User: Which surface of the target does this nanobody cover? The target is the chemotaxis protein CheA from Aquisphaera, possibly a single domain of it.

Target sequence: MAVSDANSDMFREMFFEEARELLETLDSGLSGDGPPGDSPKRWDPVYRAAHSLKGAAAMVGLAGISQQALAMEKALGQLRTGAAAWGAEISQSLGGQRARLVELIDDEEKRFRAP

Starting nanobody: QVQLQESGGGLVQAGGSLRLSCAASGSEFPSYLLGWYRQAPGKQREFVAISFLSRTSYAGSVKGRFTISRDNAKNTVYLQMNSLEPEDTAVYYCNVRLGTDDYWGQGTQVTVSA

Advisor: It covers a mostly helical surface made up of the target's N-terminal residues, the stretch from M10 to E21, and a second stretch around A56 to V60. All structures and binding effects here are predictions, and none comes from measurement. Residues are numbered sequentially along each chain, not by an antibody scheme. Each variant is built on the best design so far, the baseline, and compared with it.

User: The binder's F52, in CDR2, rests against target M14, F15, A56, M59 and V60. Would one expect F52→K to bind less well than the baseline?

Advisor: Yes, weaker binding is predicted, so F52 stays. No reliable bound arrangement emerges for the variant. The likely trouble is the cost of burying a charge among nonpolar side chains.

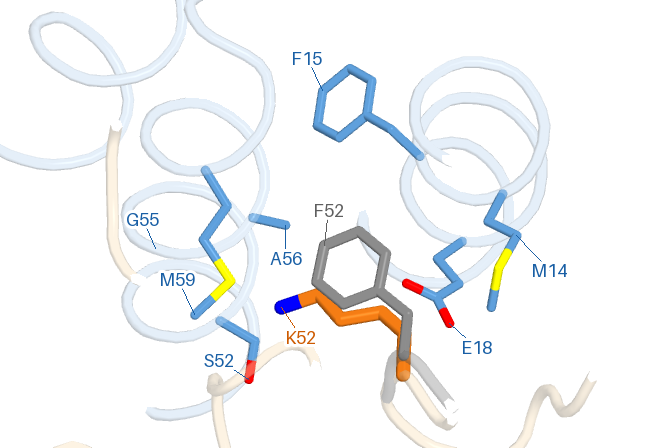
F52→K near target M14, F15, A56 and M59, with the old side chain gray, the new one orange and target residues blue. In every panel, a dashed line is a polar contact in that particular model; the text follows the consensus of the predictions, so the two can differ.

User: In CDR3, D102 touches target V3 and hydrogen-bonds to its backbone. With D102→E, would the binder be expected to hold on more firmly?

Advisor: No, it is predicted to hold about as firmly, and D102 stays. The longer glutamate bonds to target S4 instead, while binder L33 picks up target M59. One polar contact seems to substitute for another.

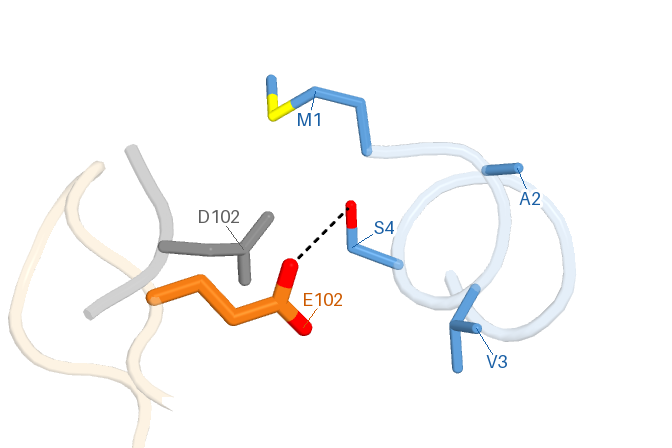
D102→E beside target M1, A2, V3 and S4.

User: T56 in CDR2 only grazes target M14. Could T56→I weaken the modelled interaction?

Advisor: Unlikely; predicted binding stays similar, and the edit is not kept. Isoleucine also just grazes M14, probably too peripherally to matter. Elsewhere, binder Y32 gains target G55 and binder Y37 loses target V3.

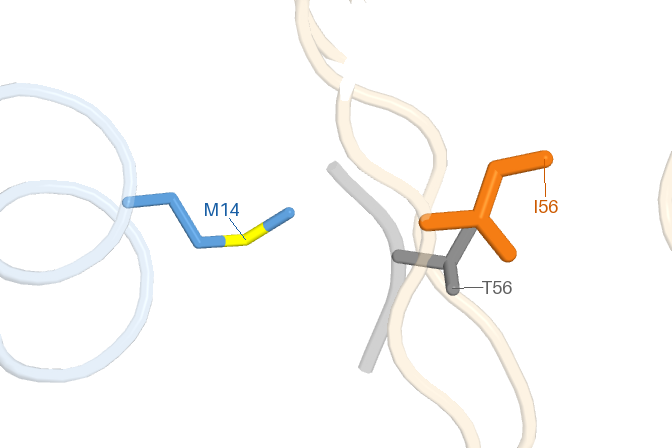
T56→I next to target M14.

User: L33 in CDR1 lies against target F11. Is poorer binding expected from L33→E?

Advisor: Yes, the prediction is poorer, and the baseline stands. The variant cannot be placed on the target with confidence. A carboxylate is presumably a poor partner for a nonpolar ring.

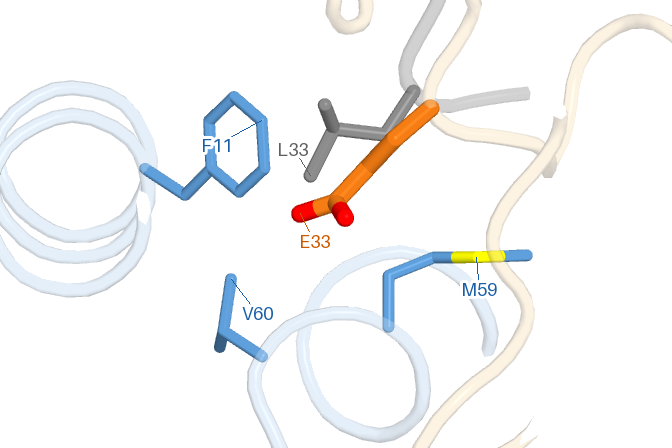
L33→E with target F11, M59 and V60.

User: In CDR2, I50 contacts target M10, F11 and M14, and L53 contacts target E18 and A56. Would I50→N together with L53→D give a firmer predicted hold?

Advisor: No, the computed hold is less firm, and neither is kept. The bound geometry is uncertain. Asparagine may sacrifice hydrophobic packing and aspartate may repel E18, but their effects cannot be separated.

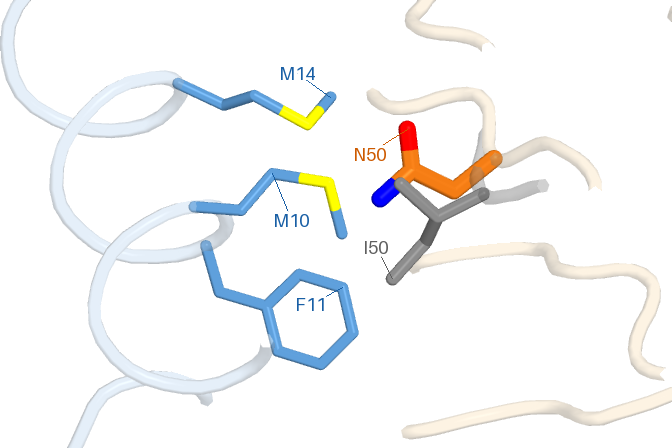
I50→N among target M10, F11 and M14.

User: Back at the binder's L33, against target F11, could L33→I weaken computed binding?

Advisor: Unlikely; it is predicted to strengthen it, and I33 enters the baseline. Isoleucine keeps F11 and also reaches target M59, as does binder S31. Branching closer to the backbone seems to fit this spot while preserving its nonpolar character.

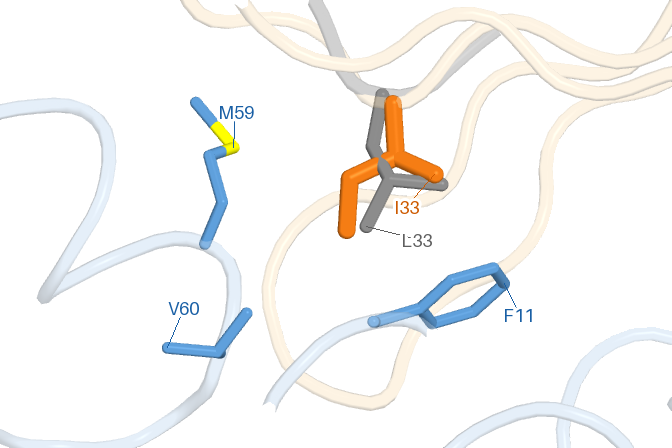
L33→I with target F11, M59 and V60.

User: Is weaker binding predicted for F52→Y, at the ring surrounded by target M14, F15, A56, M59 and V60?

Advisor: Yes, computed binding is far weaker, so F52 remains. With no dependable model of this complex, the reason is an inference: the pocket may offer the added hydroxyl neither room nor a hydrogen-bond partner.

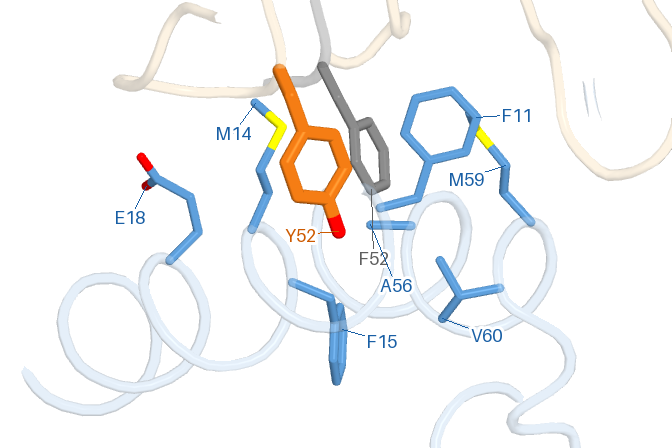
F52→Y amid target M14, F15, A56, M59 and V60.

User: Y32 in CDR1 leans on target M59. Would Y32→W be expected to make the binder hold more firmly?

Advisor: Yes, more firmly in the prediction, and W32 is carried forward. Yet tryptophan only brushes M59, and binder S31 loses its contact with that residue. The contacts do not explain this gain.

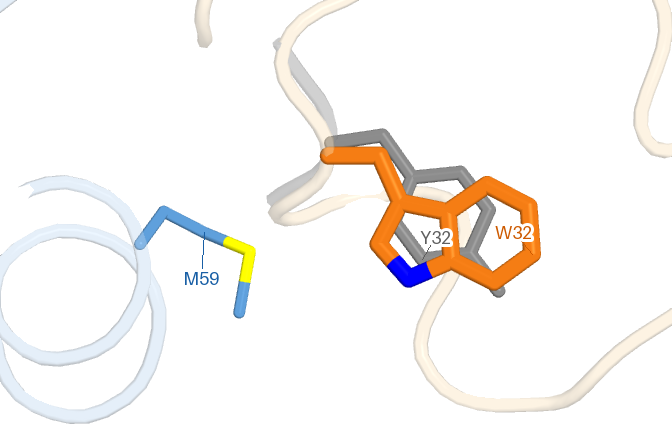
Y32→W beside target M59.

User: S57 in CDR2 hardly reaches target M10 and M14. Could S57→R weaken the predicted interaction?

Advisor: Unlikely; the modelled interaction is stronger, and R57 joins the baseline. Arginine lies along M10 and M14 and forms a salt bridge with target E17. Its long stem and charged tip probably suit this border between nonpolar and acidic surface.

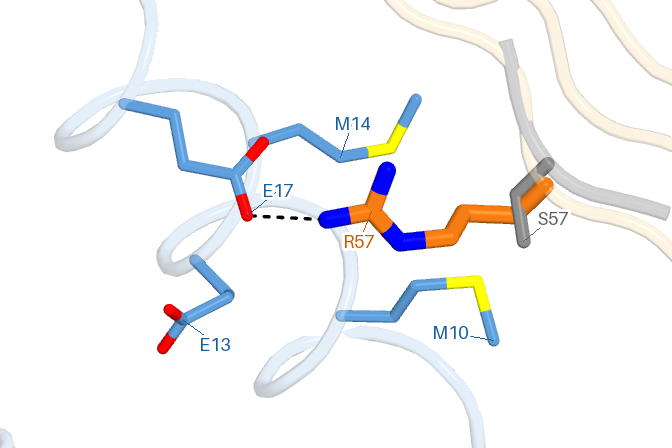
S57→R with target M10, E13, M14 and E17.

User: Would F52→M be expected to bind less well, given that the ring touches target M14, F15, A56, M59 and V60?

Advisor: Yes, much weaker binding is predicted, and the edit is dropped. Methionine retains only M14 and F15. Other contacts shift: binder L53 gains target S52, for instance, while binder Y37 and R97 lose hydrogen bonds to target N7 and S4, respectively. Being hydrophobic is apparently not enough, and the phenyl ring's shape may be needed to span the pocket.

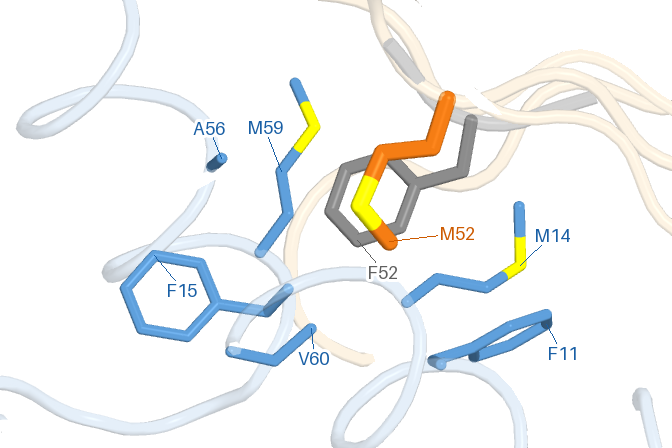
F52→M amid target M14, F15, A56, M59 and V60.

User: G99 in CDR3 skims target A58 and M59. Would G99→L tighten the modelled hold?

Advisor: No, the computed hold is about the same, so the baseline is unchanged. Leucine merely skims those residues and target G61, probably burying little extra surface.

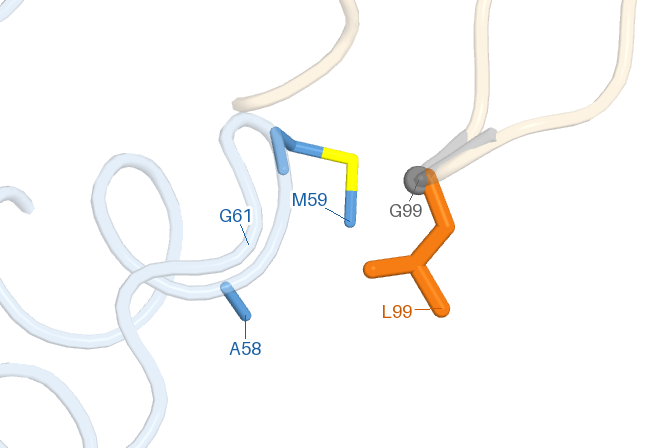
G99→L near target A58, M59 and G61.

User: In CDR2, L53 touches target E18 and A56, while R55 lies on target M14 and E17 and forms salt bridges with E18 and E21. Could L53→I with R55→L weaken modelled binding?

Advisor: Yes, predicted binding falls sharply, and both are discarded. The new side chains keep the same packing partners, but the salt bridges vanish, as does that between binder R97 and target D5. Lost charge pairing is a plausible cause, though this variant isolates neither edit.

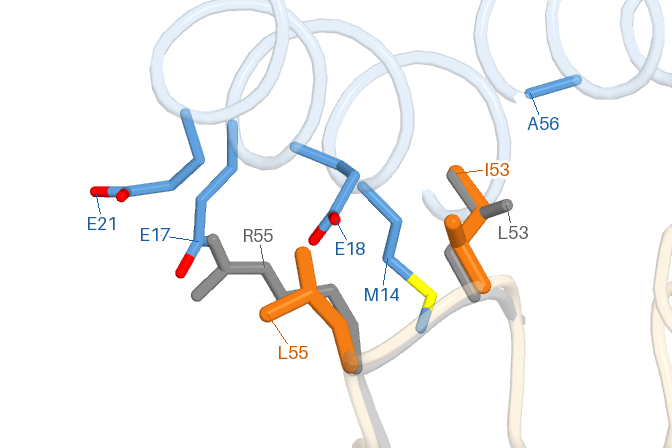
L53→I and R55→L with target M14, E17, E18, E21 and A56.

User: S31 in CDR1 sits against target G55. Would the S31→F variant be expected to bind less well?

Advisor: No, comparable binding is predicted, and S31 stays. The ring keeps G55 and adds target H51 and S52, but binder I33 loses target M59. The gain and loss may cancel.

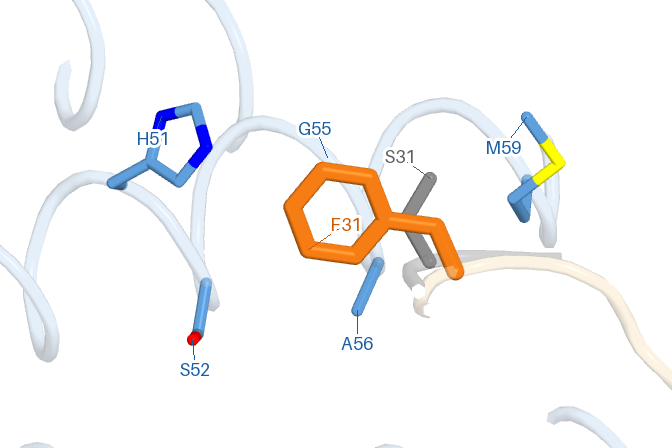
S31→F beside target H51, S52 and G55.

User: S54 in CDR2 hydrogen-bonds to target E18, and the binder's G99 skims target A58 and M59. With S54→T and G99→L together, would the computed hold be firmer?

Advisor: Yes, it is predicted to be firmer, and both enter the baseline. Threonine keeps the hydrogen bond and also packs against E18, while L99 remains marginal. Binder R55 gains packing with E18 and binder Y37 with target V3, though binder L98 loses M59. Since G99→L alone changes little, threonine's extra methyl is the likelier contributor, but a joint effect is possible.

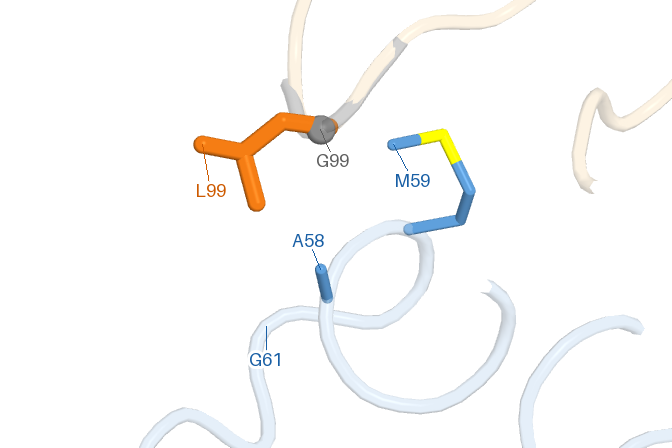
G99→L alongside target A58, M59 and G61.

User: Binder S31 touches target G55, and binder R55 engages target M14, E17, E18 and E21. Could S31→F plus R55→Q weaken the predicted interaction?

Advisor: Yes, it is expected to weaken, and neither is kept. F31 again adds target H51 and S52, and binder I33 again loses target M59. Glutamine touches M14 and hydrogen-bonds to E18, which probably cannot replace the salt bridges.

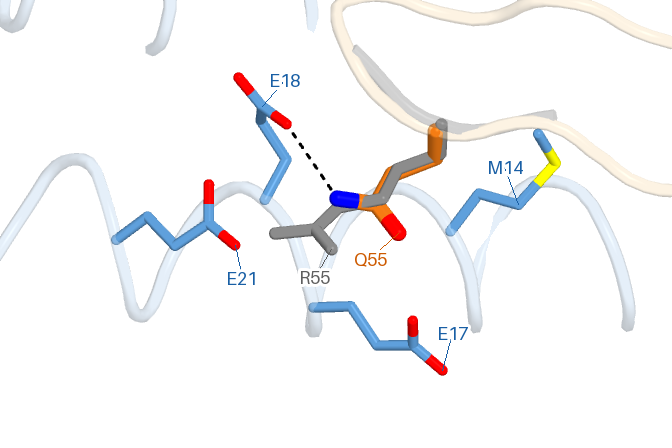
R55→Q with target M14, E17, E18 and E21.

User: R97 in CDR3 contacts target S4, D5 and F11, hydrogen-bonding to S4 and forming a salt bridge with D5. Would R97→Y be expected to bind less well?

Advisor: Yes, weaker binding is predicted, so R97 stays. Tyrosine keeps those packing partners and adds target A2, but loses the bonds to S4 and offers D5 only a neutral hydrogen bond. Binder Y37 also slips off target V3 and S4. The charged, polar network seems worth more than added packing.

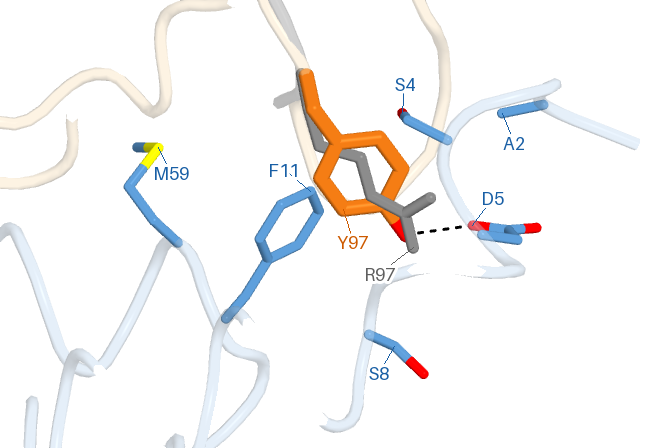
R97→Y among target A2, S4, D5 and F11.

User: Would R55→Q alone give a firmer modelled hold, replacing the arginine that lies on target M14, E17 and E18 and pairs with E18 and E21?

Advisor: No, the predicted hold is far less firm, and R55 remains. Glutamine again manages only M14 and a hydrogen bond to E18, while binder D102 loses its bonds to the backbone of target V3 and S4. This isolates the edit and suggests that the positive charge matters. The drop is milder with S31→F alongside, perhaps because that ring's contacts partly compensate.

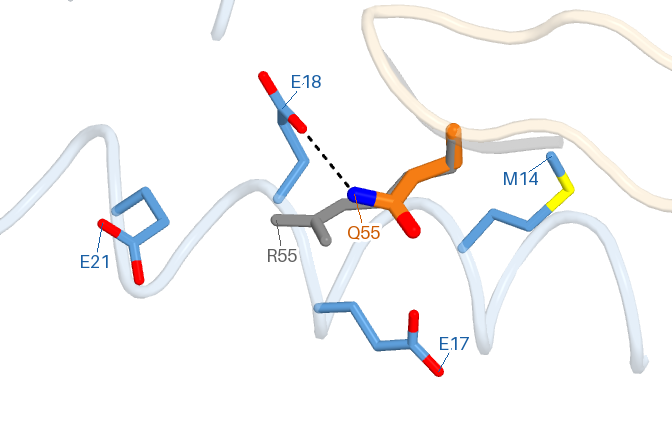
R55→Q near target M14, E17, E18 and E21.

User: The binder's D102 now touches target A2 and S4, hydrogen-bonding to the backbone of V3 and S4 and to the S4 side chain. Could D102→S weaken predicted binding?

Advisor: Yes, computed binding weakens, and D102 is retained. Serine makes no lasting target contact, binder Y37 loses V3 and S4, and binder R97 loses a hydrogen bond to S4. Serine is probably too short to secure the target's N-terminal segment.

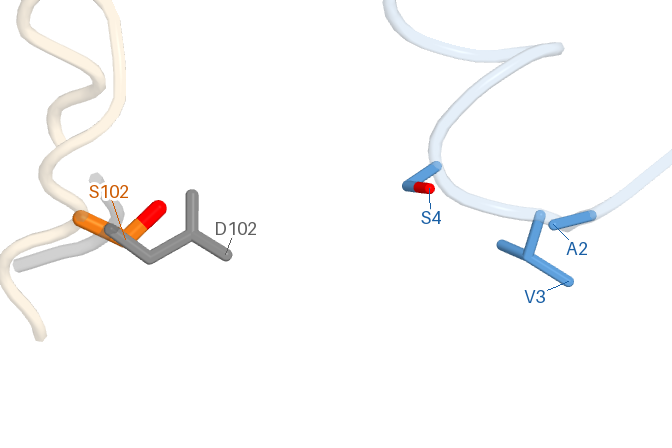
D102→S beside target A2, V3 and S4.

User: The binder's L99 only brushes target A58, M59 and G61. Would poorer binding be expected from L99→Q?

Advisor: No, similar binding is predicted, and L99 stays. Glutamine hydrogen-bonds to the backbone of A58, rests on M59 and makes a backbone-to-backbone bond with it. At this edge, the new bonds may simply replace bonds to water.

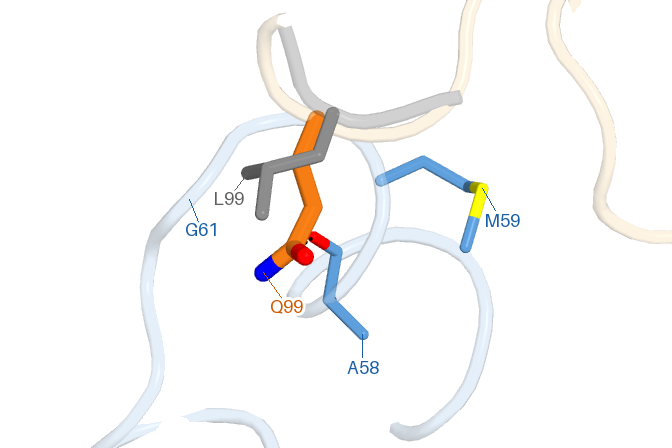
L99→Q near target A58, M59 and G61.

User: Which design comes out best overall?

Advisor: The one carrying Y32→W, L33→I, S54→T, S57→R and G99→L. It is predicted to bind far better than the starting nanobody, and its interface is modelled with confidence.

Final nanobody: QVQLQESGGGLVQAGGSLRLSCAASGSEFPSWILGWYRQAPGKQREFVAISFLTRTRYAGSVKGRFTISRDNAKNTVYLQMNSLEPEDTAVYYCNVRLLTDDYWGQGTQVTVSA

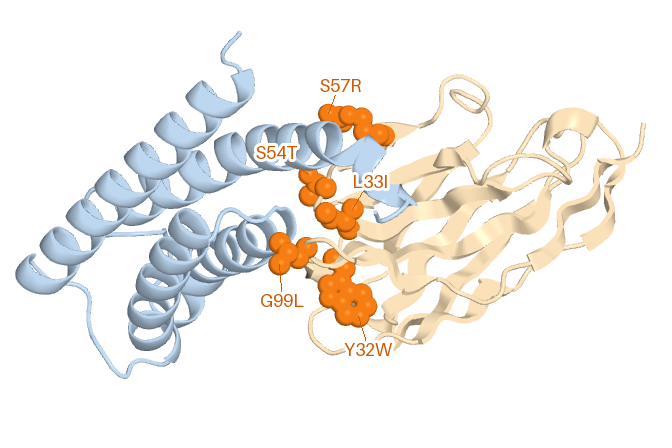
The whole final complex, with the target pale blue, the binder pale orange and side chains that differ from the start as orange spheres.

User: So what does this target want from a binder?

Advisor: The predictions favor a closely fitted nonpolar core. Binder F52 spans target M14, F15, A56, M59 and V60, with binder I33 and I50 covering target F11 and nearby methionines. Shape appears to count as much as hydrophobicity, since tyrosine and methionine both fare very poorly at binder position 52.

Beside that core, they favor positive charge facing the acidic helix: binder R55 for target E18 and E21, and binder R57 for target E17, with binder T54 supplying a hydroxyl to E18. At the target's N-terminal end they favor a polar network, with binder R97 pairing with target D5 and binder D102 bonding to the backbone of target V3 and S4. Glutamate also appears tolerable at 102, and tryptophan is preferred at binder position 32 for no evident structural reason.

The predictions argue against putting charges into the core, neutralizing binder R55 or R97, or shortening D102. The single edits tried at binder positions 31, 56 and 99 leave expected binding about the same, even when they add contacts.